Researcher: How does an antibody grip a surface where exposed leucines and a tyrosine lie among charged side chains? It has to cover the greasy parts while giving the charges partners. The target is a Ly-9-like T-lymphocyte surface antigen from perch-like fishes (Perciformes), and the binder is an antibody Fv.

Target: MEKLTGFLLLLAALNFALAQDEVTPTYFKDGGELTLDVRPPPPEPLYNILWIINGNLVAEWIKDQVTGSVLVPLTYYRPFNGRTTLDVTTGRLVINNMTKADMGLYSVEVNNKVQNERYNAVLMKEVPQPEVVAPETCSPALDNCTLTCDADTTDAGPVTYSWKMGDGEWKESGKEMTITCRIKNPVSEKESTP

Starting design: VH: QVQLQESGPGLVKPSETLSLTCAVSGYSISGGYNLGWIRQPPGKGLEWIGSIYNGRITRYNPSLKSRVTISVDTSKNQFSLKLSSVTAADTAVYYCAGGRGFVFRYENWGQGTLVTVSS VL: QSVLTQPPSVSAAPGQKVTISCSGSSSNTEFMNFSWYQQLPGTAPKLLIYDDDERPSGIPDRFSGSKSGTSATLGITGLQTGDEADYYCGTTDDDSTKVFGGGTKLEIK

In silico complex, binder last:
Amino acid sequence: MEKLTGFLLLLAALNFALAQDEVTPTYFKDGGELTLDVRPPPPEPLYNILWIINGNLVAEWIKDQVTGSVLVPLTYYRPFNGRTTLDVTTGRLVINNMTKADMGLYSVEVNNKVQNERYNAVLMKEVPQPEVVAPETCSPALDNCTLTCDADTTDAGPVTYSWKMGDGEWKESGKEMTITCRIKNPVSEKESTP
Amino acid sequence: QVQLQESGPGLVKPSETLSLTCAVSGYSISGGYNLGWIRQPPGKGLEWIGSIYNGRITRYNPSLKSRVTISVDTSKNQFSLKLSSVTAADTAVYYCAGGRGFVFRYENWGQGTLVTVSS
Amino acid sequence: QSVLTQPPSVSAAPGQKVTISCSGSSSNTEFMNFSWYQQLPGTAPKLLIYDDDERPSGIPDRFSGSKSGTSATLGITGLQTGDEADYYCGTTDDDSTKVFGGGTKLEIK
């Protein structure tokens, strides 16, 4: 075994195993929106909420549980101020205009308890516009012509491919007629033009 | 009424670790409270050492960061300072201080404790 | 690392007004929020001003603060002999590091 390669893979696996019991991959597109919920919903009304990314505050709100007085008003921290909303009744966090710099491990504390579910926010490219292409040797007179759903899916994977004829359901293969393909990833889908 | 009180040895030998504890009463460390350590060498000004907000988020003075650790004991509502590899330059009055919110607003201070680094 | 510069001392007579300056480097942004602390001889510091110009409860209005760019000023009117102390400005830099000025000794003559 490559000792260095195995060591790096072990460190990655240990990081997964030691990080948290429930790390949920969460994808966003550049400039897109990220919505994170408190899961499971807490059984009691919220009196404090702190959202954290990579050890840094995103947003917080803290009340005194006994008196109900606001100890820390709803506050958003750089670089999330101006593009983030926290719902103090549900704990839902919404961040707009997401960038590569906003990637990382998001966690939340509610009512002084760190929640088990954490979110790994990962930037994913939108799938490109696909084109249905045929080899130069294909012509209307040929019975056997293989069509390709052509797209550069670099950094947009994993992707899935589908085909449909006209306005019908998506199916695999078919002879001539209007044929459309679709490429899809978790954050986007695009169809070719007929 | 919030009160803070430092405790720990007043004499530390060179190269050893300075260790102090601050007891907080009248306010929960986990209630959005920013706790800090500040020191003052005799006859000199105040130097911020570091802080811990809400018992979880630490910040350290970059000039001391390699030698400083701030930690909490939430069950005792206390936080602590450890400063390793001390020299005579670390002789100072050490204060703990605190205030509400993640801001520079130290509303409450301990009385301070002199720590002397000497053989 | 930010540096805050204060005059080493100022003096004034009882009943008069004094100002104490605190100057930050140009690398600190105009968004720095200043605080001011009074340290009477042999005692712990006491917060006088936070967020540039806010007074905590119990601080009389003869203490005032202001900010211009990366500089701050503490104003004290109606000087009393009990105001003789060291005065420190403080701010937070871009890395959330707290920084104190070198201090200003106020003498009442």

Modeller: Every structure and binding outcome here is a prediction from modelled complexes, not a measurement. Numbering is sequential along each chain. Initially, heavy Tyr53, Ile57 and Phe102 cover target Leu57. Tyr53 also hydrogen-bonds to target Glu60, and Phe102 rests against target Tyr77. Heavy Arg56 forms a salt bridge with target Glu109, and heavy Arg59 hydrogen-bonds to target Asn56. This design is the first incumbent, the one a candidate must beat.

Researcher: Heavy Gly31 grazes target Ile62 and Leu71, while Tyr53 meets target Leu57 and Glu60. How would binding shift with heavy Gly31Leu/Tyr53Trp?

Modeller: It would likely weaken, and no reliable pose emerges. Tryptophan is bulkier and lacks tyrosine's hydroxyl, but either replacement could be responsible.

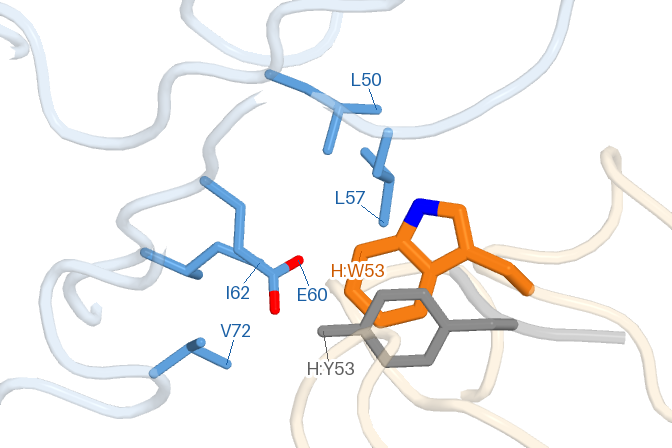
Heavy Tyr53Trp near target Leu57 and Glu60, with the old side chain gray, the new one orange and target residues blue. These views use one predicted model apiece and draw its polar contacts as dashes; only those that persist from model to model count as bonds in the text.

Researcher: Is heavy Tyr53Asn, at that same contact, a tighter or looser binder than the incumbent?

Modeller: Looser, by prediction, again without a dependable pose. Asparagine can hydrogen-bond, but probably lacks the reach and surface to serve both target Leu57 and Glu60.

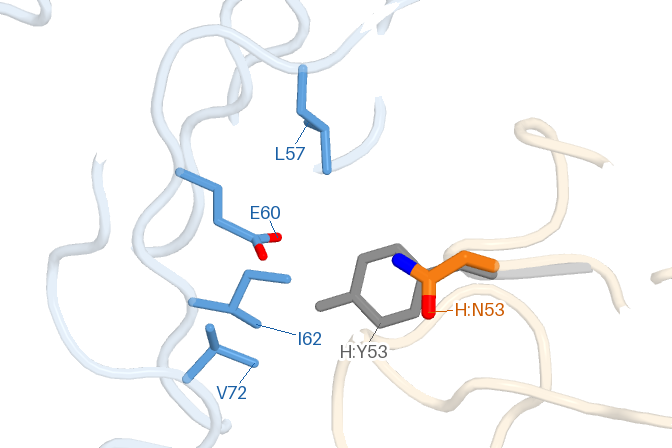
Heavy Tyr53Asn laid onto the earlier pose, near target Leu57 and Glu60.

Researcher: Does heavy Gly31Asn, beside target Ile62 and Leu71, leave the target more firmly bound?

Modeller: Yes, more firmly in the model, so it becomes the incumbent. Asn31 settles against target Leu71 and the pose shifts. The heavy Phe102 backbone bonds to target Glu60, heavy Val103 meets target Tyr77, and heavy Tyr53 reaches target Leu50, while Tyr53 and heavy Ile57 leave target Leu57. The benefit may come from this reseating.

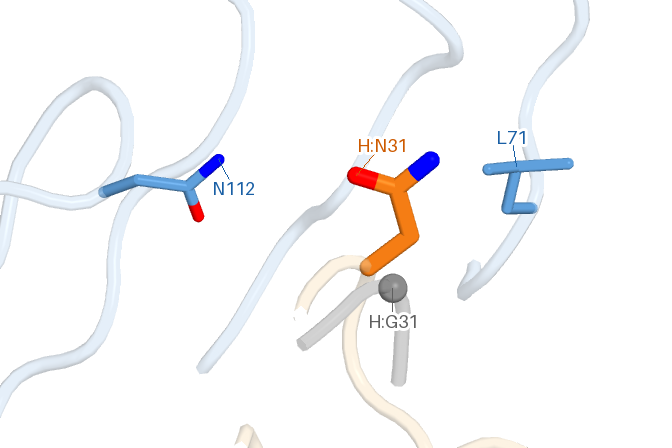
Heavy Gly31Asn with target Leu71 and Asn112.

Researcher: Heavy Asn54 skims target Leu50, Glu109 and Asn112, and light Phe31 lies against target Arg78 and Pro79. What would heavy Asn54His/light Phe31Trp do?

Modeller: Binding would probably strengthen, and both carry forward. His54 rests on target Leu50 and hydrogen-bonds to Glu109, while Trp31 only brushes target Arg78. Heavy Tyr53 returns from target Leu50 to Leu57, light Met32 meets target Arg78, and heavy Val103 loses target Tyr77. Histidine's flat, polar ring plausibly suits a leucine beside a carboxylate, though neither replacement is isolated.

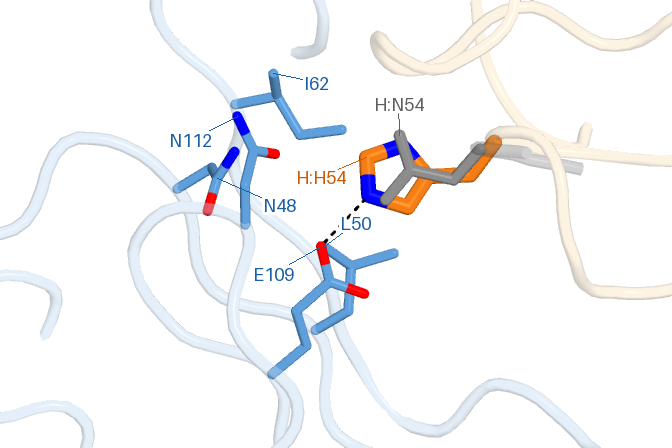
Heavy Asn54His with target Leu50, Glu109 and Asn112.

Researcher: Light Thr92 just reaches target Arg78. Is light Thr92Ser tighter or looser?

Modeller: Neither; predicted affinity about matches the incumbent, which stays. Serine makes no lasting contact, so threonine's methyl seems to contribute little.

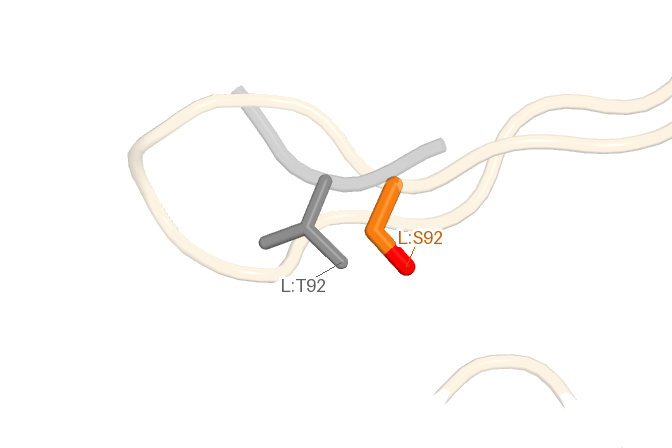
Light Thr92Ser, with no target residue close enough to draw.

Researcher: Heavy Phe102 covers target Leu57 and Tyr77, and light Met32 leans on target Arg78. Does heavy Phe102Tyr/light Met32Ser hold more firmly?

Modeller: Yes, the prediction is firmer, and both join the incumbent. Tyr102 keeps the ring contacts and shows the backbone bond to target Glu60. Ser32 only grazes target Arg78, and heavy Arg56 gains contact with target Val114. The contacts show no partner for the tyrosine's hydroxyl and don't settle which replacement helps.

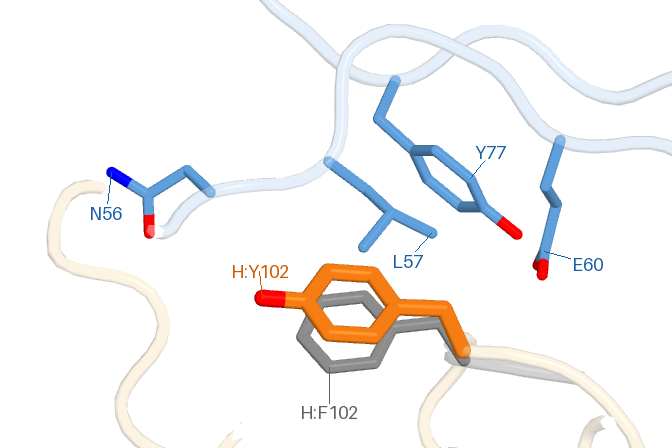
Heavy Phe102Tyr with target Leu57, Glu60 and Tyr77.

Researcher: Heavy Arg59 hydrogen-bonds to target Asn56 and the backbone of target Gly55. How would heavy Arg59Val shift binding?

Modeller: It would likely weaken greatly. Valine has no sustained target contact, and its short hydrocarbon side chain can make neither bond, which probably explains the loss.

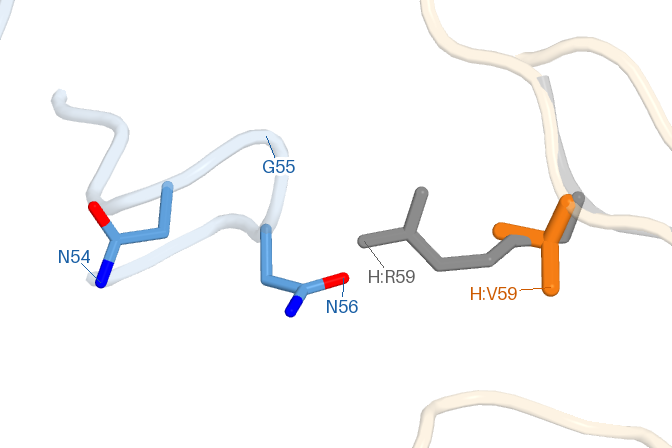
Heavy Arg59Val with target Gly55 and Asn56.

Researcher: Heavy Tyr102 engages target Leu57, Tyr77 and Glu60, and light Asp94 forms a salt bridge with target Arg78. Is heavy Tyr102Leu/light Asp94Tyr tighter or looser?

Modeller: Much looser, as computed, with no trustworthy pose. An aromatic ring and a negative charge disappear together, and either could matter.

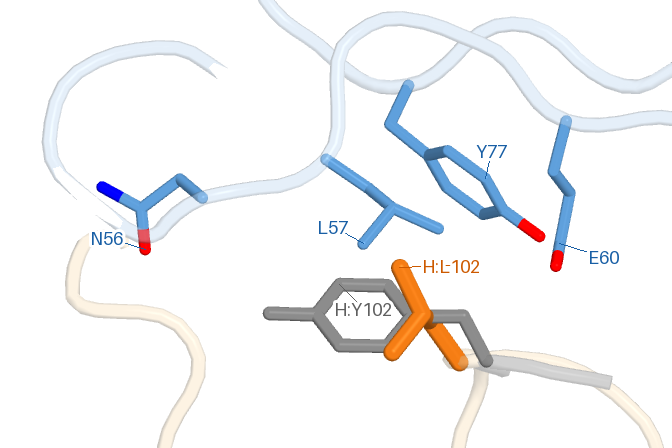
Heavy Tyr102Leu laid onto the earlier pose, near target Leu57, Glu60 and Tyr77.

Researcher: Heavy Tyr27 brushes target Leu71, and heavy Gly101 brushes target Glu60 and Val72. Does heavy Tyr27Val/Gly101Tyr bind more firmly?

Modeller: No, far less firmly in the model. Val27 loses steady contact, and Tyr101 lies against target Val72. Heavy His54 gains a bond to target Asn112 and heavy Arg56 trades packing on target Val114 for Glu109, but the heavy Tyr102 backbone bond to target Glu60 disappears. The added ring may disturb its loop, though Val27 could also contribute.

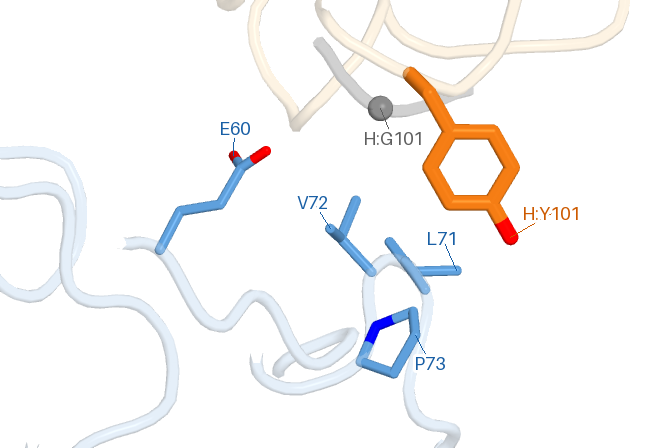
Heavy Gly101Tyr with target Glu60, Leu71 and Val72.

Researcher: Heavy Arg56 pairs with target Glu109 and lies along Val114. What would heavy Arg56Ile do?

Modeller: Binding would probably weaken sharply. The antibody adopts a different pose, with Ile56 against target Leu71. That suggests the salt bridge helps set the orientation, which a greasy contact cannot replace.

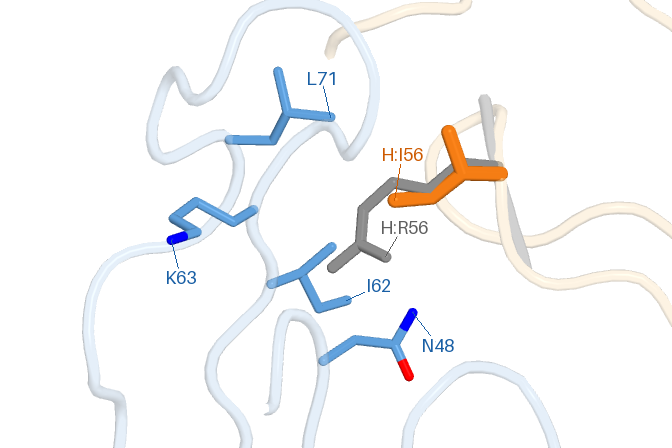
Heavy Arg56Ile with the old binder laid onto the new pose, near target Ile62 and Leu71.

Researcher: Heavy Asn31 now only skims target Asn48, Ile62 and Leu71. Is heavy Asn31Arg tighter or looser?

Modeller: Neither; expected affinity is about level, so Asn31 stays. Arginine finds no stable partner. The earlier gain over glycine therefore seems not to depend on asparagine's particular contacts.

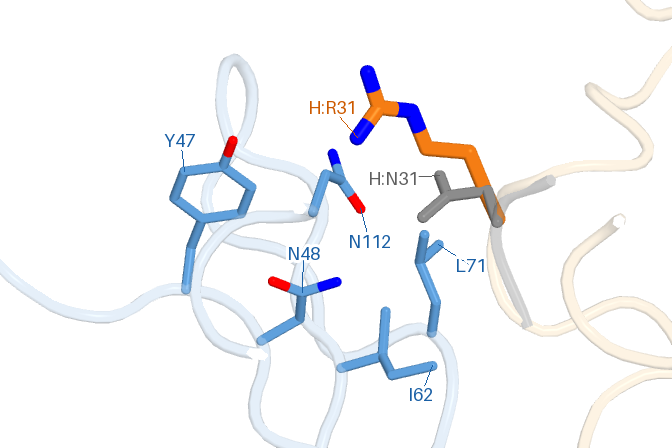
Heavy Asn31Arg with target Asn48, Ile62 and Leu71.

Researcher: Heavy Gly32 makes glancing contact with target Ile62 and Val72. Does heavy Gly32Met give a firmer hold?

Modeller: No, the predicted hold is much weaker and the pose uncertain. Despite the greasy neighbours, there may be no room for a long side chain, or the loop may need glycine's backbone freedom.

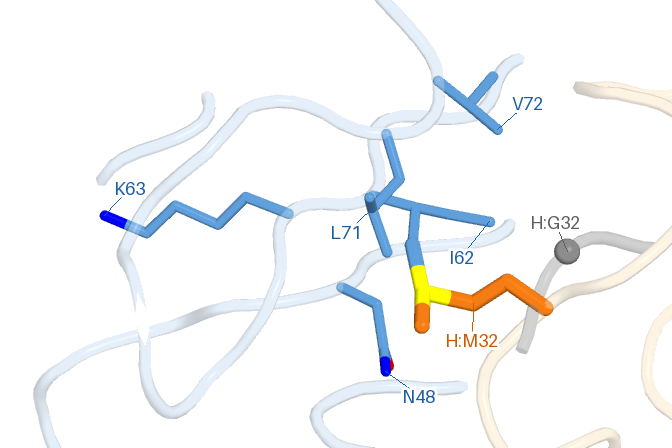
Heavy Gly32Met with target Ile62, Leu71 and Val72.

Researcher: Heavy Val103 is back against target Tyr77 in the incumbent. How would binding shift with heavy Gly32Arg/Val103Ile, which also replaces that glycine?

Modeller: It would likely weaken greatly, with no convincing pose. Bulk at heavy position 32 is again a suspect, so Ile103 cannot be judged separately.

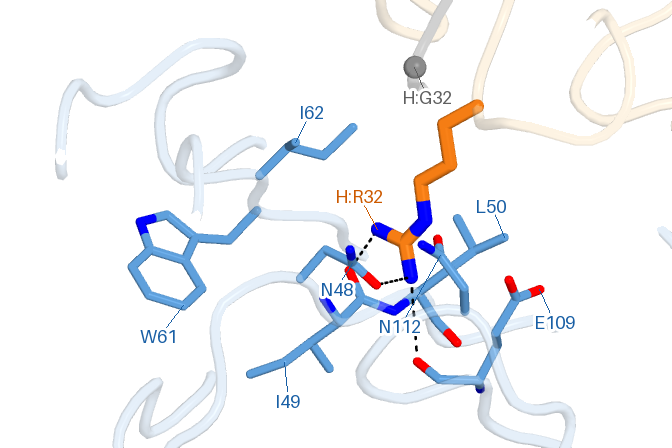
Heavy Gly32Arg with target Asn48, Leu50, Ile62 and Glu109.

Researcher: Heavy Tyr53 sits against target Leu57 and hydrogen-bonds to Glu60. Is heavy Tyr53Glu tighter or looser?

Modeller: Far looser, by prediction, and no pose is well supported. Glutamate removes the ring and would put a negative charge near target Glu60. The results at this position suggest it needs tyrosine's particular combination of shape and hydrogen-bond donor.

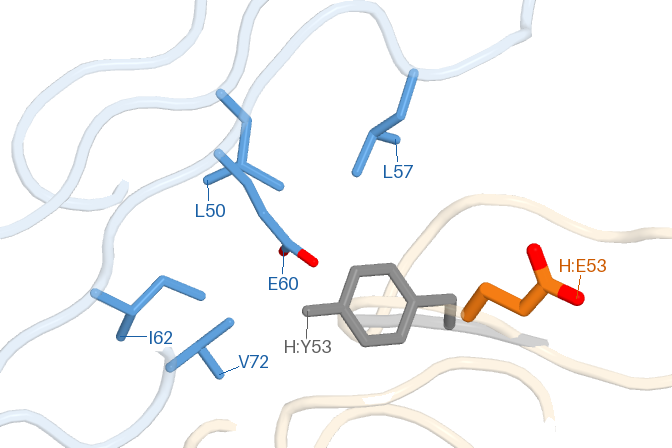
Heavy Tyr53Glu laid onto the earlier pose, near target Leu57 and Glu60.

Researcher: Light Ser32 lightly contacts target Arg78. Does light Ser32Trp leave the target more firmly bound?

Modeller: No, about as firmly in the model, and serine stays. Tryptophan spreads over target Tyr77 and Arg78 without evident benefit. This position appears to tolerate very different sizes.

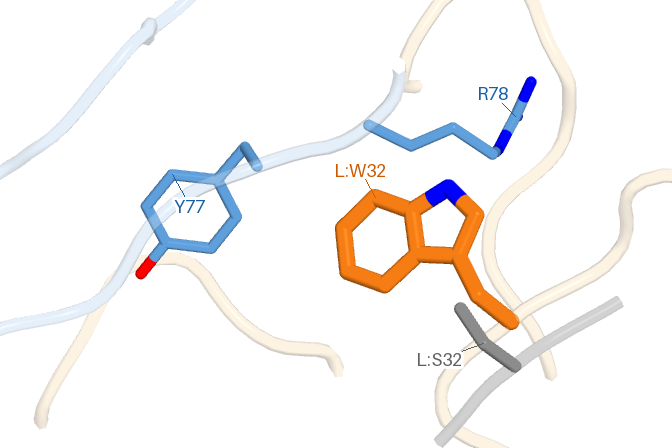
Light Ser32Trp with target Tyr77 and Arg78.

Researcher: What would heavy Arg59His do, where arginine bonds to target Asn56 and the Gly55 backbone?

Modeller: Binding would probably strengthen, making this the incumbent. Histidine keeps both hydrogen bonds, which valine could not. The unchanged contacts don't explain the gain, though a less flexible side chain may cost less to hold in place.

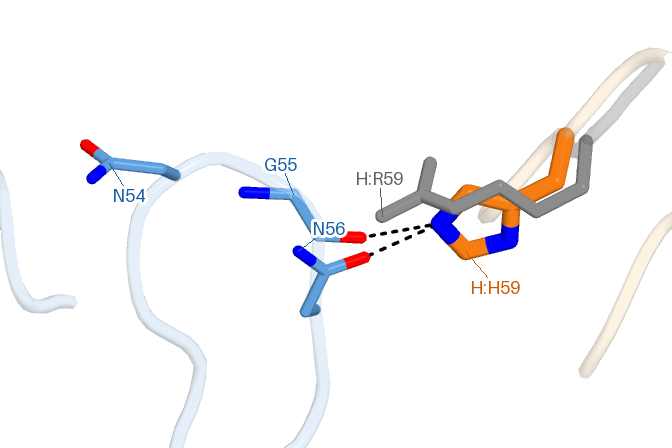
Heavy Arg59His with target Gly55 and Asn56.

Researcher: Heavy Gly32 grazes target Ile62 and Val72, and light Asp94 pairs with target Arg78. Is heavy Gly32Arg/light Asp94Asn tighter or looser?

Modeller: Much looser, as computed. Yet Arg32 hydrogen-bonds to target Asn48, lies against Asn48, Leu50 and Ile62, and forms a salt bridge with Glu109. Heavy Ile57 also regains target Leu57. Light Asn94 keeps a hydrogen bond to target Arg78 but loses the charge pairing. That loss, strain from replacing glycine, or both may outweigh the new contacts.

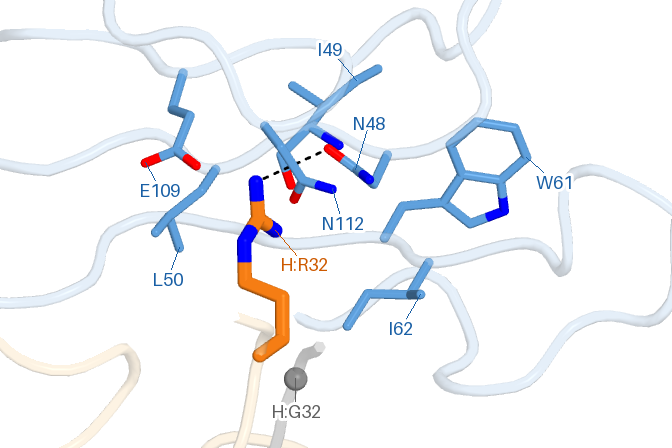
Heavy Gly32Arg with target Asn48, Leu50, Ile62 and Glu109.

Researcher: Which design comes out best overall?

Modeller: The one carrying heavy Gly31Asn/Asn54His/Arg59His/Phe102Tyr and light Phe31Trp/Met32Ser. It is predicted to bind far better than the start, with a confidently modelled interface.

Final design: VH: QVQLQESGPGLVKPSETLSLTCAVSGYSISNGYNLGWIRQPPGKGLEWIGSIYHGRITHYNPSLKSRVTISVDTSKNQFSLKLSSVTAADTAVYYCAGGRGYVFRYENWGQGTLVTVSS VL: QSVLTQPPSVSAAPGQKVTISCSGSSSNTEWSNFSWYQQLPGTAPKLLIYDDDERPSGIPDRFSGSKSGTSATLGITGLQTGDEADYYCGTTDDDSTKVFGGGTKLEIK

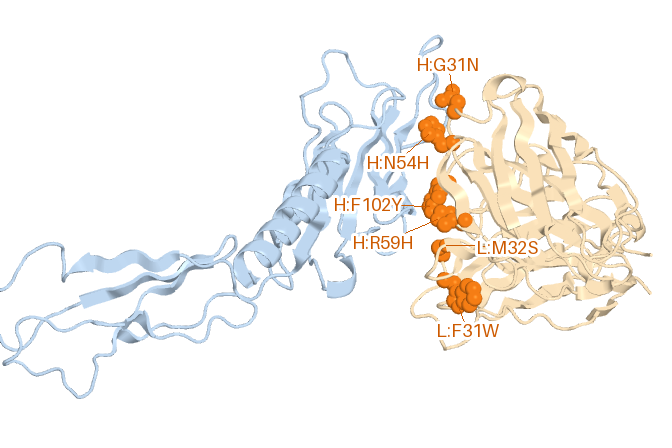
The final complex, with the target pale blue, the binder pale orange and side chains that differ from the start as orange spheres.

Researcher: What does this target want from a binder?

Modeller: The predictions favor two aromatic rings over target Leu57: tyrosine at heavy 53, which also bonds to target Glu60, and tyrosine or phenylalanine at heavy 102, which also covers target Tyr77 and offers its backbone to Glu60. Heavy Ile57 adds contact with target Ile52.

Around that core, they favor matched polar partners. Heavy Arg56 and His54 engage target Glu109 while lying against target Val114 and Leu50, respectively. Heavy 59 needs hydrogen bonding to target Gly55 and Asn56, with histidine preferred. Light Asp94 pairs with target Arg78, supported by the backbones of light Thr92 and Asp93, and light Ser96 bonds to target Asn56. Asparagine or arginine serves at heavy 31, and light 32 accepts small or large side chains.

The predictions argue against replacing heavy Tyr53, putting hydrocarbon side chains at heavy 56 or 59, or adding bulk at heavy Gly32. Enlarging heavy Gly101 and neutralizing light Asp94 also look risky, though both appear only alongside other replacements. Extra contacts alone are a poor guide to predicted affinity here.